The target is a histidine phosphatase family protein from an unclassified Acidisoma, and the sequence may cover just one domain. Its binding site spans helices, loops and a little strand, mixing aromatic and aliphatic side chains with charged ones.

Target sequence: MFRYRSGLYAAEIHLGEAGLSPFRVALVRHPAVSGGDGRCYGRMDLPLASLDFSTIVAELSAFRGARVWSSPLTRCRRLAEALTPHPILDDRLLELSFGDWEGVLWDDVPRADLDRWALDLYGFAAPGGETGASLIARVTAFWRDLGEGSHIVVSHGGPLRVLIALAEGRPVDLANSAPRLGSVTVFAR

The starting design, a 63-residue minibinder: DDEDEMMEKLFRILRKIRKMLMRKVEKRRRNGENDDKSKKLEKLLDEVREVFYKVLIEIYMEN

Co-folded model of the target and the binder:
């Protein structure tokens, strides 16, 4: 599995070689939203700050004609619609549900909840929310269902932590940082 | 990148330190100890927990 980030690691991996692989995927994190500053938003359907996708679309030029998968949330779906007229919307690509924390400033999340979450990222669920284990299970199922060919997957920090680990053949670690907003991470096999 | 890797490592170190301090505080509480050392350990535990939460939030802030 070859990994590189567009713009920073272009020197040693030939894009044509990645394009000839029977399987390749571009993992894309949605760009910045409007109204989210400092808040937990999970499944809140916040709008994008900008609809100018020109940089991201240029980074994906080698994936023209690829099958496009997306979270149904607006911040992912709007980008996916700029890539193809009929993206495949898949609920398994939704962000972790943070339940009652959604809309709350991170600084205002109850400290007892944060302590429990930090000690068990996989088994804890915010009230009304989803466990990290549930996120891993549904995103792993999505990854297993990807067929051969070229794919673009537009999703969120939570699912991308899982997808990147799976693509790298590593155990999932929910304490790893997500890729940058608006970033493209490519794998080929 | 280096900053992301540092935050991930810091999270894991703080989790371990928090566990160690909690065990020591609980042992002293069970033994009925309420001397200056016990008070200092409880204050240190509170401070470590706050940094631990902030590191986790930083890892997730762009959510």
């Amino acid at each position: 599995m070859f990994r590189y980030r567009s713009g920073l690691y272009a020197a040693e991996i030939h894009l044509g070689e990645a394009g000839l692989s029977p399987f390749r995927v571009a993992l894309v994190r949605h760009p910045a939203v409007s109204g989210g500053d400092g808040r937990c938003y999970g499944r809140m359907d916040l709008p994008l700050a900008s609809l100018d996708f020109s940089t991201i679309v240029a980074e994906l030029s080698a994936f023209r004609g690829a099958r496009v998968w997306s979270s149904p949330l607006t911040r992912c779906r709007r980008l996916a619609e700029a890539l193809t007229p009929h993206p495949i919307l898949d609920d398994r690509l939704l962000e972790l549900s943070f339940g009652d924390w959604e809309g709350v400033l991170w600084d205002d999340v109850p400290r007892a909840d944060l302590d429990r979450w930090a000690l068990d990222l996989y088994g804890f669920a915010a009230p009304g929310g989803e466990t990290g284990a549930s996120l891993i299970a549904r995103v792993t199922a999505f990854w297993r269902d990807l067929g051969e060919g070229s794919h673009i997957v537009v999703s969120h920090g939570g699912p991308l932590r899982v997808l990147i680990a799976l693509a790298e053949g590593r155990p999932v670690d929910l304490a790893n940082s997500a890729p940058r907003l608006g970033s493209v991470t490519v794998f080929a096999r | 990148d280096d900053e992301d890797e540092m935050m991930e490592k810091l999270f894991r170190i703080l989790r371990k330190i928090r566990k160690m301090l909690m065990r020591k505080v609980e042992k002293r509480r069970r033994n009925g100890e309420n001397d200056d050392k016990s008070k200092k350990l409880e204050k240190l535990l509170d401070e470590v927990r706050e940094v631990f939460y902030k590191v986790l939030i930083e890892i997730y802030m762009e959510n």

The binder meets the site with two helices and a short tail. Every structure and verdict on binding here is a prediction, untested by experiment. Each candidate carries one mutation and is compared with the best design so far.

What does E62W do to the binder's tail? Glu62 forms a salt bridge with the target's Arg29 and rests against its Leu181. The candidate is strongly disfavored by the calculation. Trp62 reaches Arg29 only through a backbone hydrogen bond, and its bulky ring probably fits this polar spot poorly.

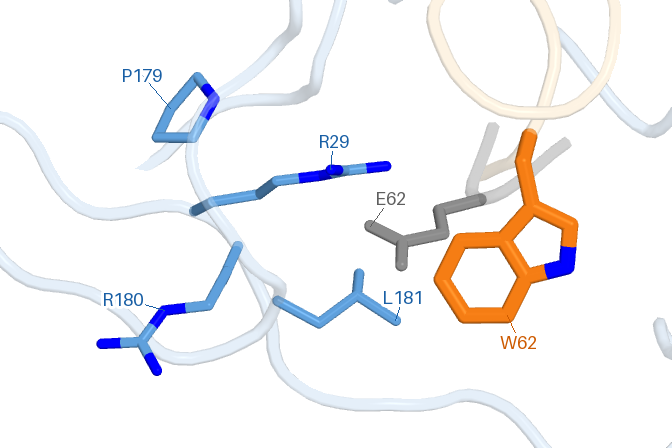
E62W beside the target's Arg29, Arg180 and Leu181, with the old side chain gray, the new one orange and target residues blue. In every panel, a dashed line is a polar contact in that particular model; the text follows the consensus of the predictions, so the two can differ.

How does Y60F fare in the binder's second helix? Tyr60 lies against the target's Trp106, Trp117 and Arg161 and hydrogen-bonds to the backbone of Leu174. The result is a large predicted loss. Phe60 contacts the target's Trp117, Leu121, Arg161 and Leu174 but has no hydroxyl to make that bond, which may account for part of the drop.

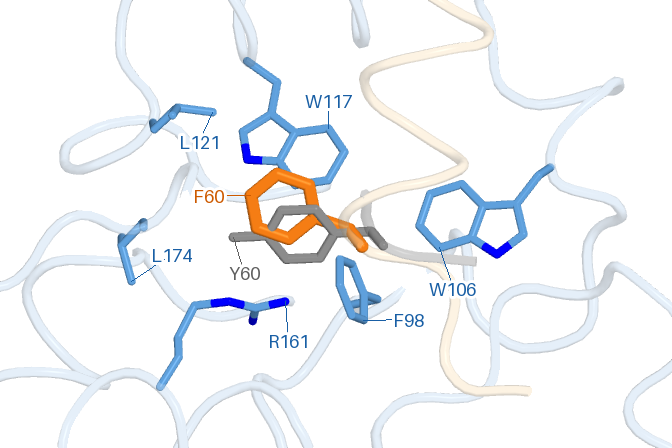
Y60F among the target's Trp106, Trp117, Arg161 and Leu174.

What about its neighbor, with I59T? The binder's Ile59 hydrogen-bonds through its backbone to the target's Arg161. This candidate ranks far lower. Thr59 keeps the bond, so the direct contact offers no explanation, though threonine's weaker helix preference could unsettle the end of the helix.

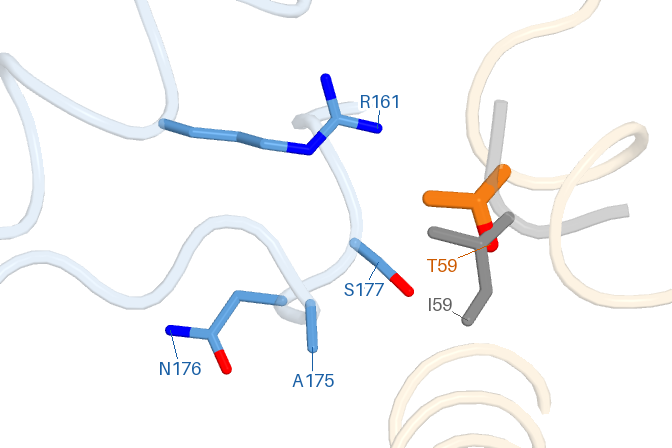
I59T near the target's Arg161 and Ala175.

What happens when E62G removes a tail side chain? The binder's Glu62 again starts out touching the target's Arg29 and Leu181. The ranking is essentially unchanged, and the starting design stays in place. Gly62 makes no lasting target contact, suggesting that the salt bridge is dispensable and that tryptophan's problem lies in what it adds.

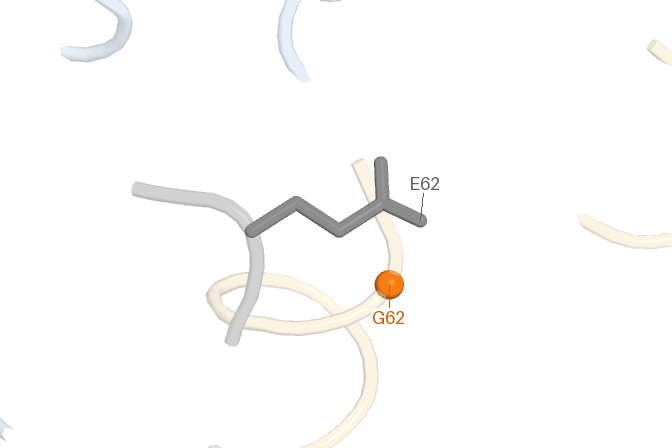
E62G, with the old binder laid onto the new pose and no target residue close enough to draw.

How does Y60R compare? It replaces the binder's tyrosine that touches the target's Trp106, Trp117, Arg161 and Leu174. The modelled interface deteriorates. Arg60 keeps the Trp117 contact and the bond to Leu174, but brings positive charge close to Arg161, a likely source of repulsion.

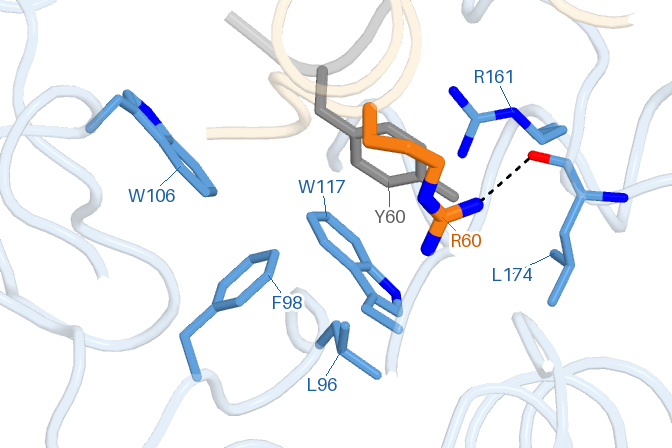
Y60R with the target's Trp117, Arg161 and Leu174.

What comes of L56M, a swap between hydrophobic residues? The binder's Leu56 nestles against the target's Trp117, Ala118 and Leu121. The candidate ranks lower. Met56 retains Trp117 and Ala118 but loses Leu121, so branched leucine seems to fill this patch better.

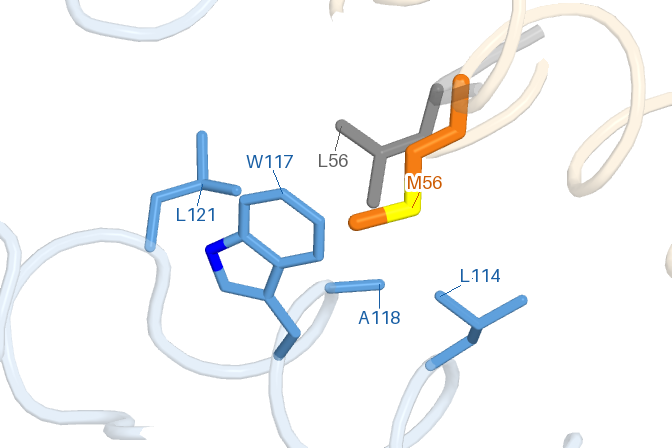
L56M against the target's Trp117, Ala118 and Leu121.

And Y60G? It strips away the binder's ring that sits among the target's Trp106, Trp117 and Arg161 and bonds to Leu174. This is a predicted loss. Gly60 only grazes the two tryptophans, presumably leaving the pocket unfilled. The contacts do not explain why phenylalanine does worse still.

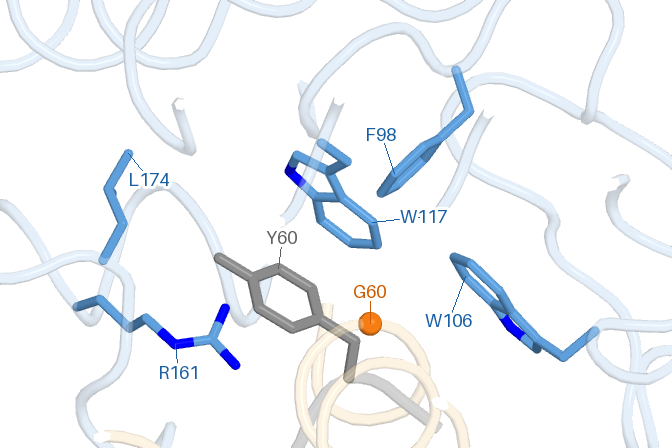
Y60G near the target's Trp106, Trp117 and Leu174.

What follows from R49Q, earlier in the second helix? The binder's Arg49 leans on the target's Asp115. The mutation is favored by the calculation and is carried into a new best design so far. Gln49 merely brushes the target's Arg111 and Asp115. The binder's Asp46 gains a salt bridge and a backbone hydrogen bond with Arg111, and its Tyr60 reaches the target's Phe98, while its Arg18 and Glu50 lose their salt bridges. Removing positive charge near Arg111 may let the helix settle more comfortably.

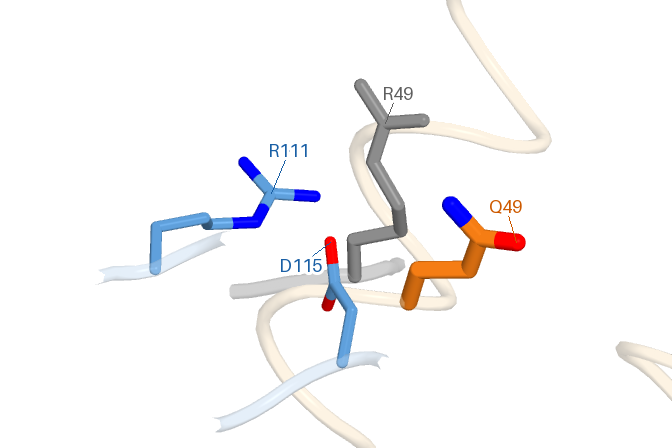
R49Q beside the target's Arg111 and Asp115.

What does reversing a charge with E62R bring? In the updated binder, Glu62 rests on the target's Leu181. The modelled interface deteriorates. Arg62 lands near the target's Arg180, and the binder's Ile59 loses its bond to Arg161. Repulsion between like charges is a plausible cause.

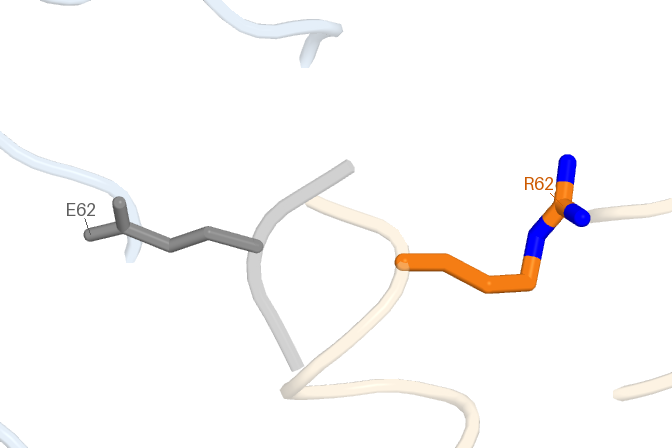
E62R, with the old binder overlaid on the new pose and no target residue near enough to show.

Where does Y60W rank? The binder's Tyr60 now touches the target's Phe98, Trp117, Arg161 and Leu174, bonding to the backbone of the last. The candidate ranks higher and becomes the best design so far. Trp60 preserves all of this and also reaches the target's Leu96 and Gly158. Its larger ring probably fills the pocket more fully while still offering a hydrogen-bond donor.

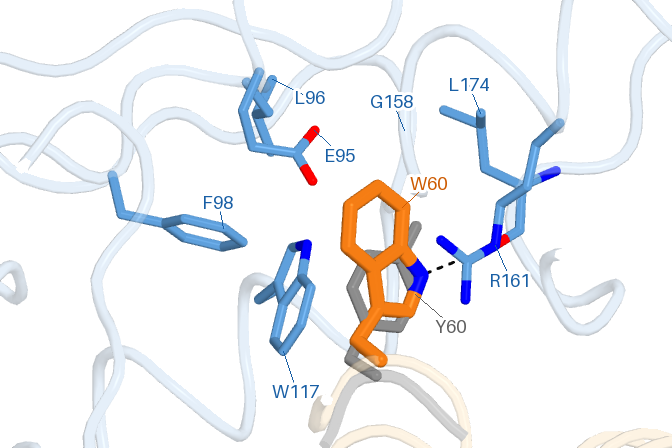
Y60W among the target's Leu96, Phe98, Trp117, Gly158, Arg161 and Leu174.

What is the effect of N63S at the binder's C-terminus? Asn63 makes only glancing contact with the target's Leu181. The change is disfavored by the calculation. Ser63 hydrogen-bonds to the target's Gly42 and Glu95, but the binder's Glu62 gives up contacts with Tyr41 and a salt bridge with Arg29 seen in this comparison. The tail appears to rearrange without net benefit.

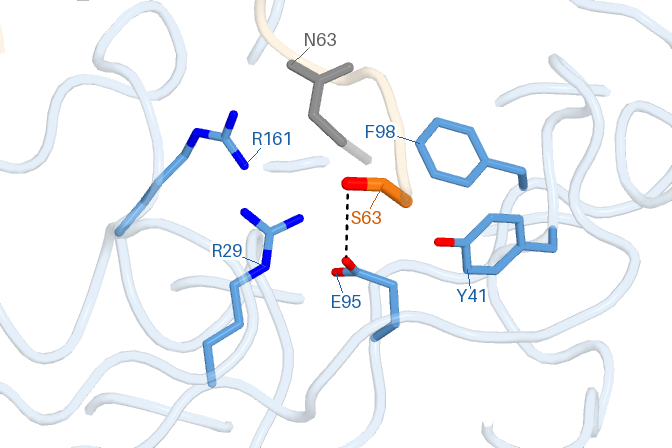
N63S near the target's Arg29, Tyr41 and Glu95, with the old binder laid onto the new pose.

How does the binder's first helix take D4Y? Asp4 sits against the target's Ser177. A predicted loss follows. Tyr4 keeps that contact, but the binder's Asp1 loses its salt bridge with the target's Arg180. An acidic helix start may suit that arginine better.

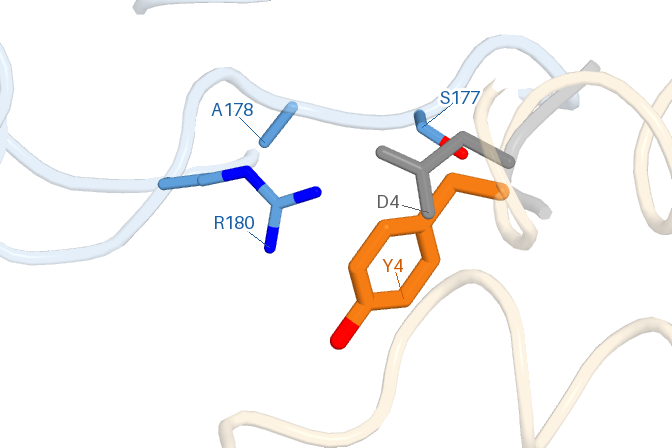
D4Y beside the target's Ser177 and Arg180.

What does F52M change? The binder's Phe52 lies against the target's Ala118. The modelled interface improves, and this candidate takes over as the best design so far. Met52 only skims the target's Ala118 and Leu119, so added contact does not explain the gain. A flexible side chain may simply be easier to accommodate here.

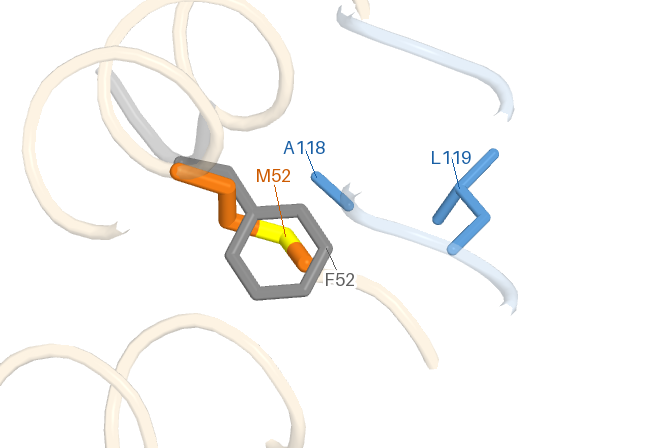
F52M next to the target's Ala118 and Leu119.

What if W60Y restores tyrosine in this setting? The binder's Trp60 contacts the target's Leu96, Phe98, Trp117, Gly158, Arg161 and Leu174. The two versions rank about level, and tryptophan stays. Tyr60 has less reach but keeps Phe98, Trp117, Arg161 and the bond to Leu174. Tryptophan's earlier advantage may therefore depend on context.

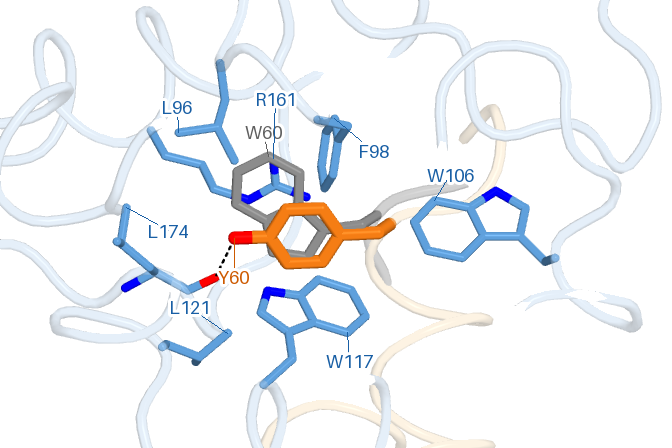
W60Y with the target's Leu96, Phe98, Trp117, Arg161 and Leu174.

How does N63S behave with Met52 present in the binder? Asn63 is still in faint contact with the target's Leu181. The calculation finds no real difference, and the mutation is not kept. Ser63 just grazes the target's Arg29, without its earlier hydrogen bonds, which suggests a loosely placed terminus.

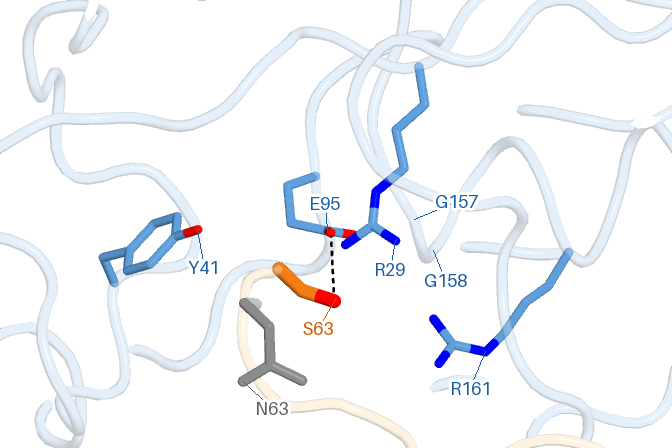
N63S near the target's Arg29, Tyr41 and Glu95, with the old binder overlaid on the new pose.

And what of M61G? The binder's Met61 rests on the target's Trp106. The predicted interface holds steady, so methionine remains. Gly61 hydrogen-bonds to Trp106 through its backbone, perhaps offsetting the lost packing, while the binder's Glu62 lets go of the target's His30 and Tyr41.

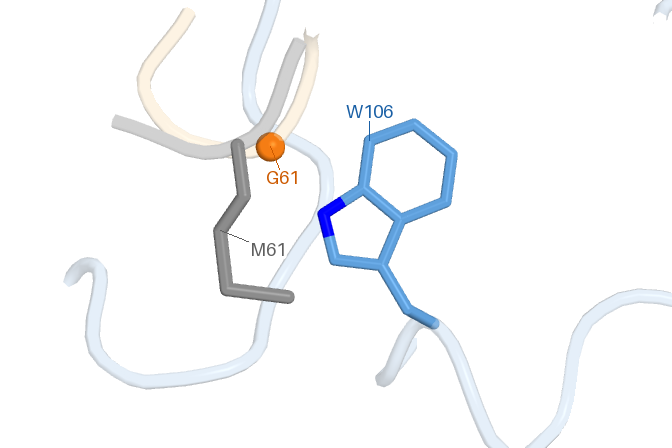
M61G beside the target's Trp106.

The best design overall combines R49Q, Y60W and F52M. It ranks far higher than the start, and its interface is predicted with confidence.

Its sequence: DDEDEMMEKLFRILRKIRKMLMRKVEKRRRNGENDDKSKKLEKLLDEVQEVMYKVLIEIWMEN

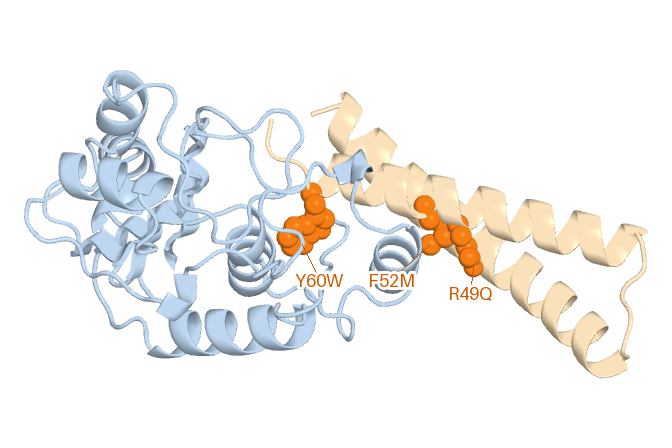
The final complex, with the target pale blue, the binder pale orange and side chains that differ from the start as orange spheres.

So what does this target want? The predictions favor an aromatic residue with a hydrogen-bond donor, tryptophan or tyrosine, at binder position 60, lying among the target's Phe98, Trp117 and Arg161 and bonding to the backbone of Leu174. Around it, they prefer leucine over methionine at binder position 56, isoleucine over threonine at 59, glutamine over arginine at 49, methionine over phenylalanine at 52 and aspartate over tyrosine at 4.

The final model also sets the binder's Tyr53 and Ile57 against the target's Leu114, and pairs the binder's Asp1, Arg12 and Asp46 with the target's Arg180, Asp173 and Arg111, though none of those binder positions is varied. The tail tolerates glycine at 61 or 62, while serine at 63 is neutral at best. The calculation disfavors phenylalanine or glycine at 60, tryptophan at 62, and arginine at either position, where it meets the target's own arginines.